Researcher: The target is a TIGR04076 family protein: MFPERYEVKITVVKRLFHKDLVEKYTENPSGWRPCQKFKEGQEFTVSKDTPWVMPKGFCGWAWADIQKIVWGMARGGPRLFVTCCTDGYRPVIFKLERISDQ

The starting design is an 80-residue minibinder: SKFTKEHRELFVIMLANNFEGHVFMSEEEAEAKAQEILDKAGSVDEFLDRAFKAFDENGYVFADEMKDMYYEDLRDYVNQ

The two are predicted to dock like this:
């Protein structure tokens, strides 16, 4: 018998930009911008039945970084978690929320 | 262990996203590779065995705990 499963909501809460690192370690600093894949406030839903499937419109790179957390939350882990993608220059911060069935 | 149309669509999406995120494939390359692996597999176990081997060959090894979750959840999904 499998444990109860939960839907997980992902919210983009911040798009960071580390100007000092971009200036120090890249060849064309002026060409760099914060992540263009997401907008702050954007939301995504991960189905409780298929937590291993990236929601439409998400970023494959960021999904690879966070999917184990999402999957664990869908299986009854934490109700709230904050994490990020691994882009060291322009990380995107995500809020993950386990959605309760009422 | 037979795959429906929905199973095939979701497995390709899942695997392509992992190729893109873990081994720096373009979206087009990742989708083509995922479809190739799915087309050669007759079961969840064979699909995942082939997928994990392809990741190893491209320099990425999943943690054992993650592999276990893939086997468990995809088997469960197919048998619902």
């Amino acid at each position: 018998m499998f444990p109860e499963r939960y839907e997980v909501k992902i919210t983009v809460v911040k798009r960071l930009f580390h100007k000092d690192l971009v200036e120090k370690y890249t060849e064309n600093p002026s060409g760099w911008r914060p992540c263009q894949k997401f907008k702050e406030g954007q939301e995504f839903t991960v189905s409780k039945d298929t937590p291993w499937v990236m929601p439409k419109g998400f970023c494959g790179w960021a999904w690879a970084d966070i999917q184990k957390i999402v999957w664990g939350m869908a299986r009854g882990g934490p109700r709230l978690f904050v994490t990020c993608c691994t882009d060291g220059y322009r990380p995107v911060i995500f809020k993950l929320e386990r959605i309760s069935d009422q | 262990s037979k795959f429906t149309k929905e199973h095939r669509e979701l497995f390709v999406i899942m695997l392509a996203n992992n190729f893109e995120g873990h081994v720096f494939m373009s979206e087009e390359e990742a989708e083509a590779k995922a479809q190739e692996i799915l087309d050669k597999a007759g079961s969840v176990d064979e699909f995942l065995d082939r997928a994990f081997k392809a990741f190893d060959e491209n320099g990425y090894v999943f943690a054992d705990e993650m592999k276990d979750m893939y086997y468990e959840d995809l088997r469960d999904y197919v048998n619902q």

Where do they meet?

Modeller: Mainly the binder's first and fourth helices cover a site that includes the target's helical Trp61, Gln67, Lys68, Trp71 and Arg75, and its loop residues Arg5, Thr50, Trp52, Val53 and Met54. All structures and binding changes here are a computational model's predictions, not measurements.

Researcher: What does M69W do? The binder's Met69, in helix 4, rests against the target's Trp71 and Arg75.

Modeller: It is computed to be favorable and becomes the baseline, the design that mutants are built on and compared with. Trp69 keeps both partners and adds the target's Gly72. Its broad ring probably covers space left open by glycine's lack of a side chain.

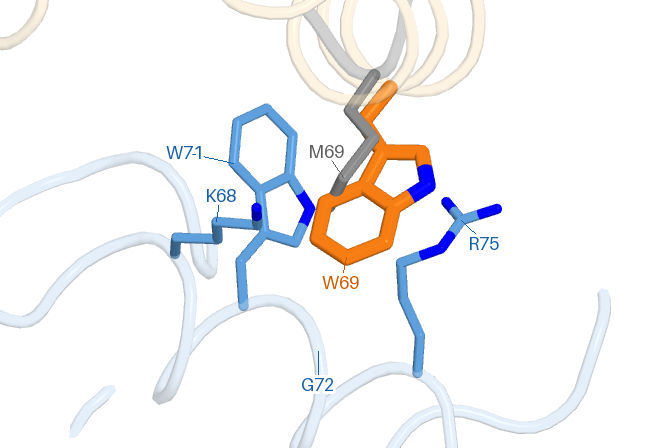
M69W, old side chain gray and new orange, with the target's Lys68, Trp71, Gly72 and Arg75 in blue. Throughout, dashed lines are the polar contacts of just the one model drawn; the text goes by what most predictions agree on, which may be fewer bonds.

Researcher: And I13E? Ile13, in helix 1, just grazes the target's Val53.

Modeller: That is computed to be neutral, so the baseline stays. Glu13 only brushes the target's Met54, suggesting a peripheral position that tolerates charge.

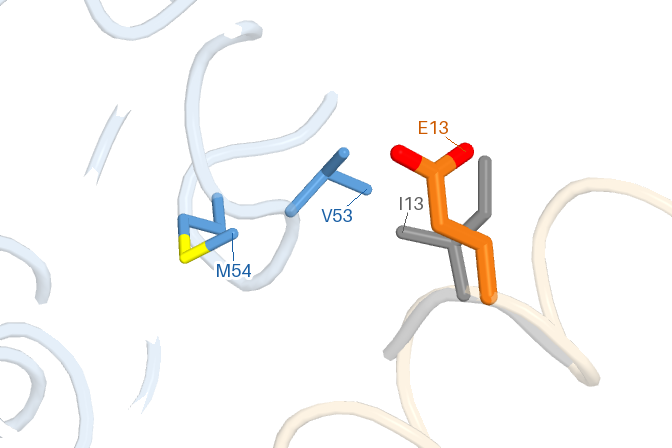
I13E beside the target's Val53 and Met54.

Researcher: What about L10D/Y77F? Leu10 in helix 1 lies against the target's Trp52 and Val53, and Tyr77 in helix 4 against its Thr50 and Trp52.

Modeller: The pair is computed to be strongly unfavorable, with no reliable placement of the binder. Burying a charge against nonpolar side chains is probably costly, though losing the tyrosine hydroxyl may contribute.

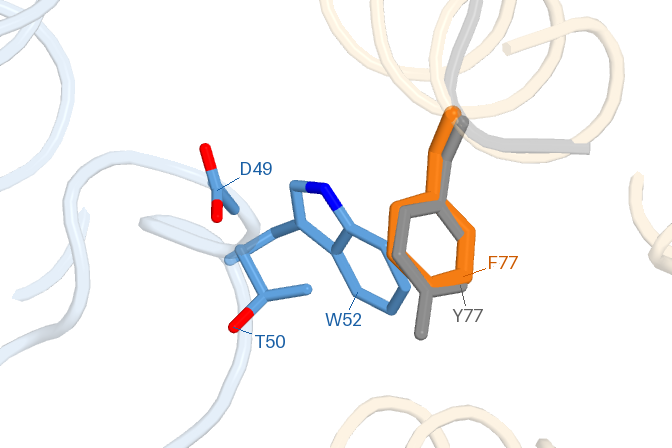
Y77F near the target's Asp49, Thr50 and Trp52.

Researcher: How does L10D/N17G/L74F fare? Besides Leu10, it replaces Asn17, on the target's Met54, and Leu74, on its Trp52.

Modeller: It is computed to be unfavorable and is dropped. Asp10 and Phe74 keep their predecessors' partners, while Gly17 leaves Met54 and skims the target's Gly60. Either a buried carboxylate or a glycine loosening helix 1 could be responsible, as could the bulkier Phe74.

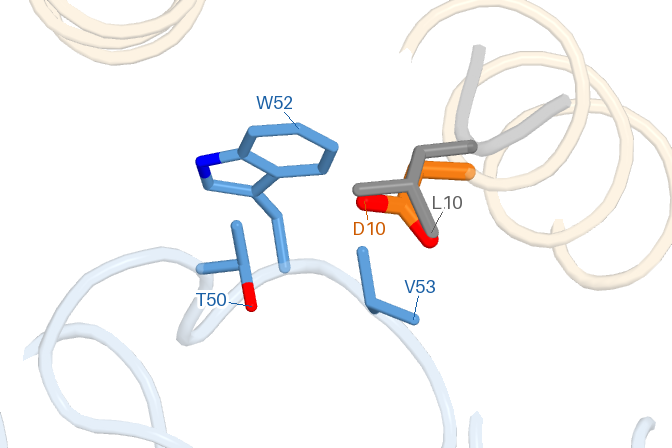
L10D with the target's Thr50, Trp52 and Val53.

Researcher: What if that leucine against the target's Trp52 changes alone, as L74I?

Modeller: The computed effect is neutral, and the edit is not kept. Ile74 also meets Trp52, which apparently accepts either aliphatic shape.

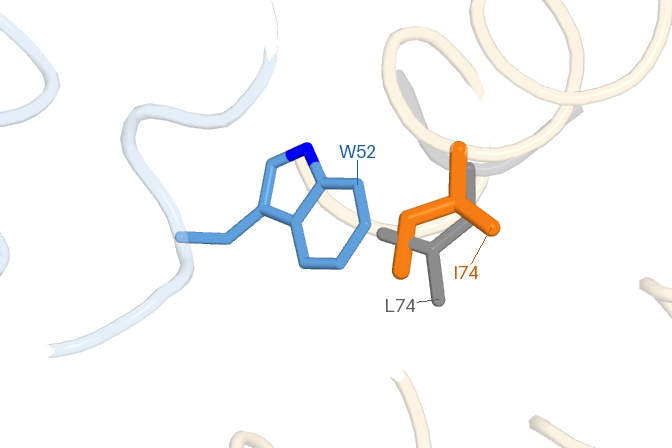
L74I beside the target's Trp52.

Researcher: And E72W? Glu72, in helix 4, forms a salt bridge with the target's Arg75.

Modeller: This too is computed to be neutral, leaving the baseline alone. Trp72 trades the bridge for contact with the target's Met1. The target's Arg5 switches its salt bridge from the binder's Asp73 to Asp76, while the binder's Trp69 and Asp76 lose the target's Arg75 and Phe2, respectively. Gains and losses may cancel.

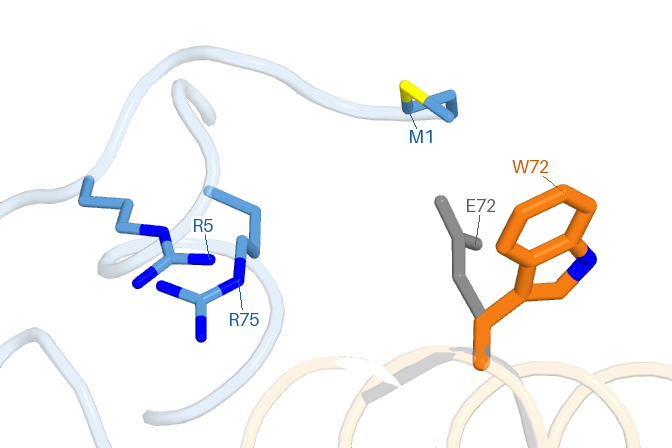
E72W with the target's Met1, Arg5 and Arg75.

Researcher: What happens with I13E/L74I/D76I? Ile13 grazes the target's Val53, Leu74 meets its Trp52, and Asp76 rests on its Phe2.

Modeller: This mutant is computed to be favorable, and all three edits enter the baseline. Glu13 brushes the target's Met54, Ile74 keeps Trp52, and Ile76 covers the target's Phe2 and Pro3. A nonpolar side chain plausibly suits that patch better than aspartate. The other two edits are neutral singly, which points toward D76I without isolating it.

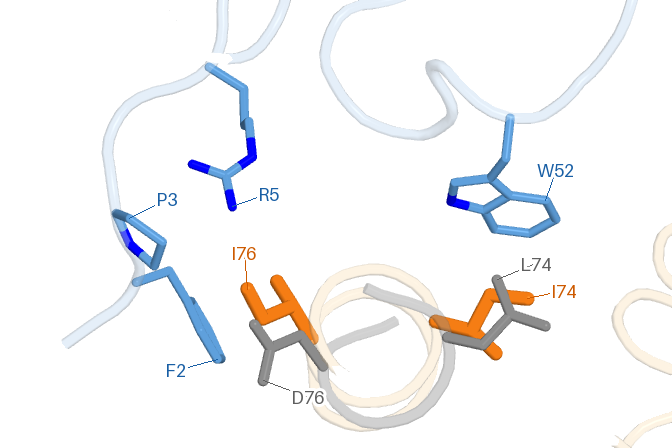
D76I and L74I with the target's Phe2, Pro3, Arg5 and Trp52.

Researcher: How about E72W/I76F/Y77M? Glu72 now pairs with the target's Arg5 and Arg75, Ile76 covers its Phe2 and Pro3, and Tyr77 its Thr50 and Trp52.

Modeller: Together they are computed to be strongly unfavorable. No trustworthy bound arrangement emerges, so there are no new contacts to interpret. Removing salt bridges while reshaping two packing residues may be too much for this end of helix 4.

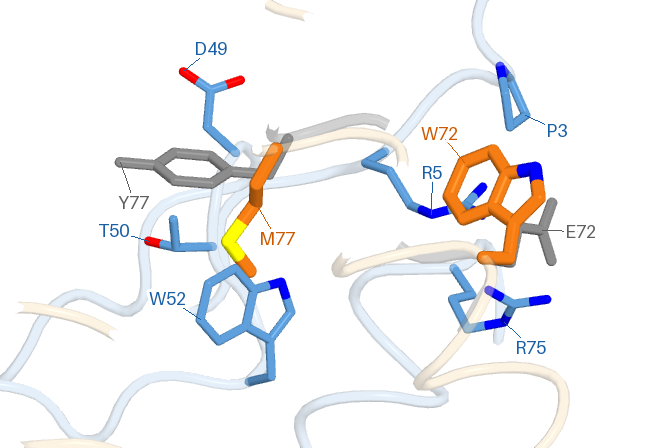
E72W and Y77M laid onto the baseline's pose, near the target's Arg5, Thr50, Trp52 and Arg75.

Researcher: And N18Q/Y70F? In the baseline, Asn18 hardly reaches the target's Gln67, and Tyr70 leans on its Trp71.

Modeller: Computed to be favorable, this pair joins the baseline. Gln18 hydrogen-bonds to Gln67, Phe70 stays on Trp71, and the binder's Met66 gains contact with Gln67. The longer amide probably reaches its partner more easily, but the two edits' contributions cannot be separated.

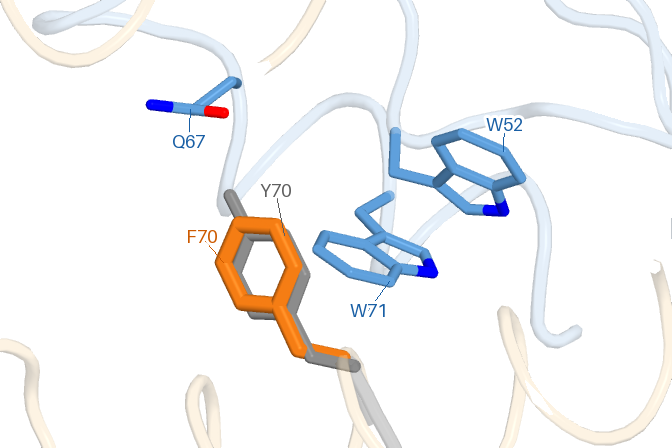
Y70F among the target's Trp52, Gln67 and Trp71.

Researcher: What of M66W/W69V/F70I? All three old residues touch the target's Trp71. Met66 also meets its Gln67 and Lys68, and Trp69 its Lys68, Gly72 and Arg75.

Modeller: That is computed to be strongly unfavorable. Trp66 loses Gln67, Val69 retains only Arg75, and Ile70 stays on Trp71. Despite some new contacts elsewhere, the binder's Leu10 and Phe11 come off the target's Trp52. Small branched residues probably cannot replace the rings, and the larger Trp66 may shift the binder.

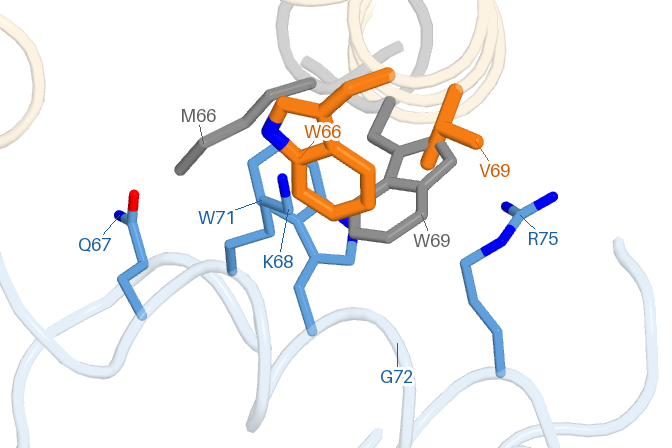
M66W and W69V with the target's Gln67, Lys68, Trp71, Gly72 and Arg75.

Researcher: F70Y/I76D restores two starting residues, where Phe70 touches the target's Trp71 and Ile76 its Phe2 and Pro3. What follows?

Modeller: The reversal is computed to be unfavorable. Tyr70 gains a hydrogen bond to the target's Gln67, but the binder's His22 and Met66 lose their contacts with it. Asp76 misses Pro3, and Leu10 leaves the target's Trp52. The hydroxyl may compete for Gln67, and aspartate may cover the nonpolar patch poorly.

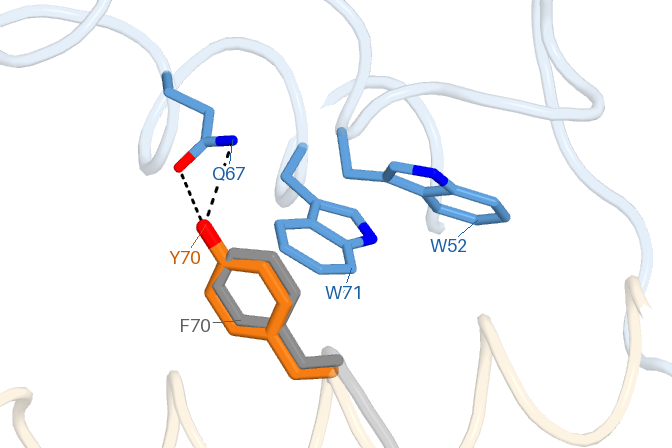
F70Y among the target's Trp52, Gln67 and Trp71.

Researcher: And A63L? Ala63 sits in a binder loop, in marginal contact with the target's Lys68.

Modeller: It is computed to be strongly unfavorable. Leu63 touches Lys68 just as lightly, so the contacts don't explain this. Perhaps the loop cannot accommodate a large nonpolar side chain.

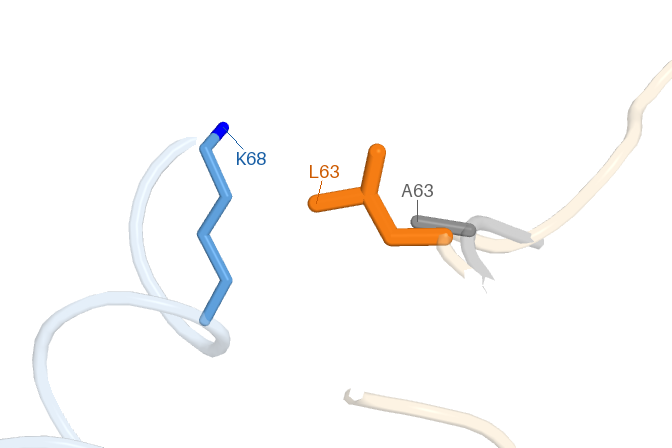
A63L beside the target's Lys68.

Researcher: What about F24L/D73H/I74V? The loop residue Phe24 lies on the target's Trp61, and Ile74 on its Trp52. Asp73 forms salt bridges with its Arg5 and Arg75, and both touches and hydrogen-bonds to its Trp71.

Modeller: This combination is computed to be strongly unfavorable, and the binder cannot be placed with confidence. Histidine lacks the negative charge those arginines likely need, though the smaller residues at 24 and 74 could also matter.

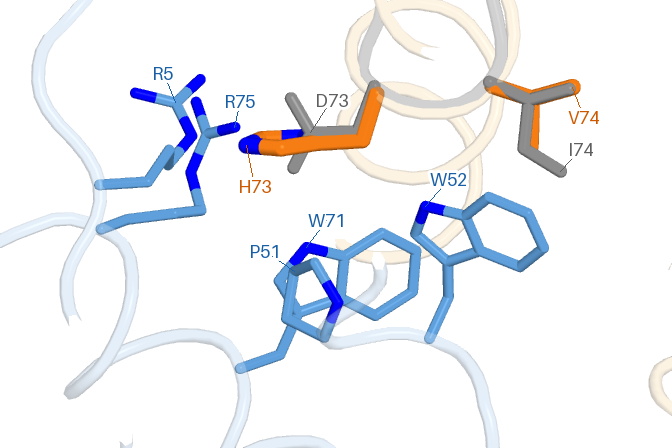
D73H and I74V laid onto the baseline's pose, near the target's Arg5, Trp52, Trp71 and Arg75.

Researcher: Then what does D73A do alone, replacing that partner of the target's Arg5, Arg75 and Trp71?

Modeller: It is also computed to be strongly unfavorable, again without a dependable pose. This isolates Asp73: alanine can make neither the salt bridges nor the hydrogen bond, so the carboxylate appears to anchor the interface.

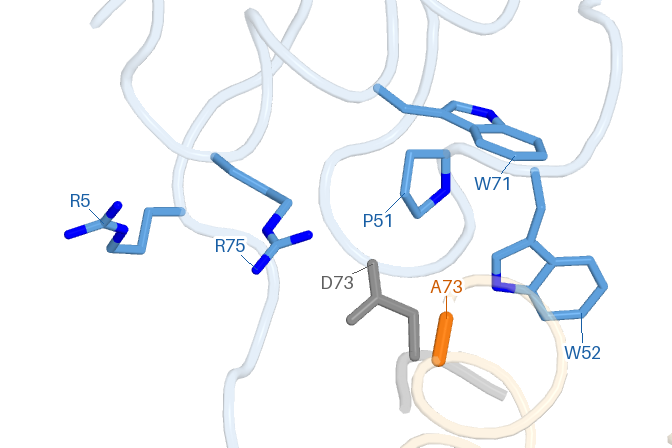
D73A with the target's Arg5, Pro51, Trp52, Trp71 and Arg75.

Researcher: And L10D/H22P/W69F? Leu10 meets the target's Trp52 and Val53, His22 touches its Ala64 and hydrogen-bonds to its Gln67, and Trp69 spans its Lys68, Trp71, Gly72 and Arg75.

Modeller: The mutant is computed to be strongly unfavorable and yields no credible complex. Proline may distort helix 1, and phenylalanine offers less surface. Every mutant containing L10D fares poorly, but each carries other edits.

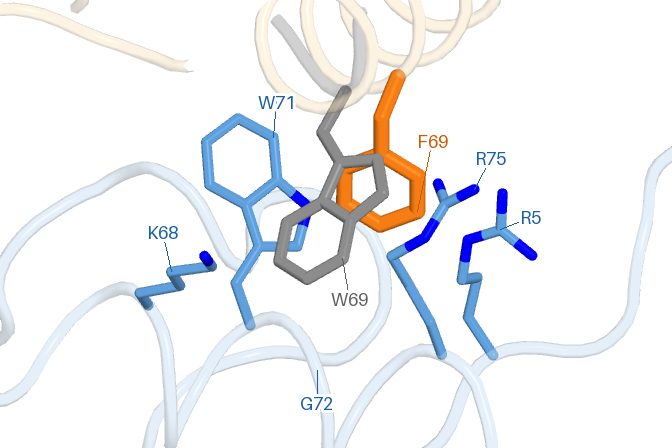
W69F laid onto the baseline's pose, near the target's Lys68, Trp71, Gly72 and Arg75.

Researcher: What does I74L do, where Ile74 contacts the target's Trp52?

Modeller: It is computed to be neutral, so Ile74 stays. Leu74 has the same partner, again suggesting the two are interchangeable here.

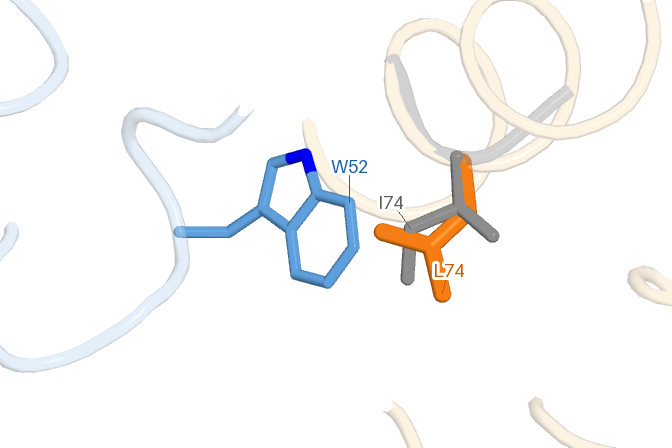
I74L beside the target's Trp52.

Researcher: And A63S, at the loop alanine that skims the target's Lys68?

Modeller: That edit is computed to be favorable and is kept. Ser63 still only skims Lys68, so its contacts offer no explanation. A small polar residue may suit the loop's shape or exposure, which would also fit the result with leucine.

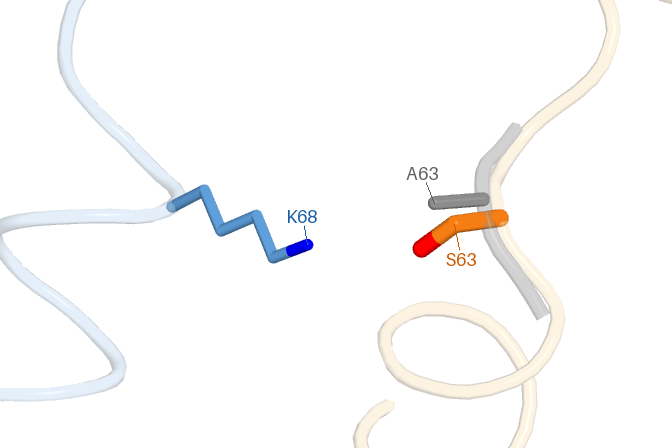
A63S beside the target's Lys68.

Researcher: Which design is best overall?

Modeller: The one carrying I13E/N18Q/A63S/M69W/Y70F/L74I/D76I: SKFTKEHRELFVEMLANQFEGHVFMSEEEAEAKAQEILDKAGSVDEFLDRAFKAFDENGYVFSDEMKDWFYEDIRIYVNQ

It is computed to be far more favorable than the start, with a confidently predicted interface. In that model, the binder's Glu13 and Glu65 also form salt bridges with the target's Lys56 and Lys68, respectively.

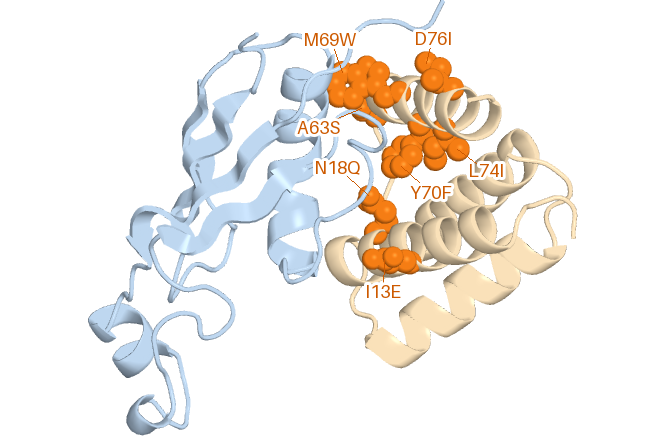
The final complex, target pale blue and binder pale orange, with side chains that differ from the start as orange spheres.

Researcher: So what does this target want from a binder?

Modeller: The predictions favor an aspartate at binder position 73, engaging the target's Arg5, Arg75 and Trp71, and a tryptophan at 69 spread over its Trp71 and Gly72. They also favor a small residue in the loop at 63, with serine ahead of alanine.

Combined edits give less direct support to nonpolar residues at 10 and 76, facing the target's Trp52 and Phe2 patches, and to the binder's Gln18, His22, Met66 and Phe70 around the target's Gln67 and Trp71. Binder position 74 takes leucine or isoleucine, and 13 tolerates glutamate.

The predictions argue against removing the charge at 73 or putting leucine at 63 and, more tentatively, against aspartate on the nonpolar patches, small replacements for the rings at 69 and 70, and glycine or proline in helix 1.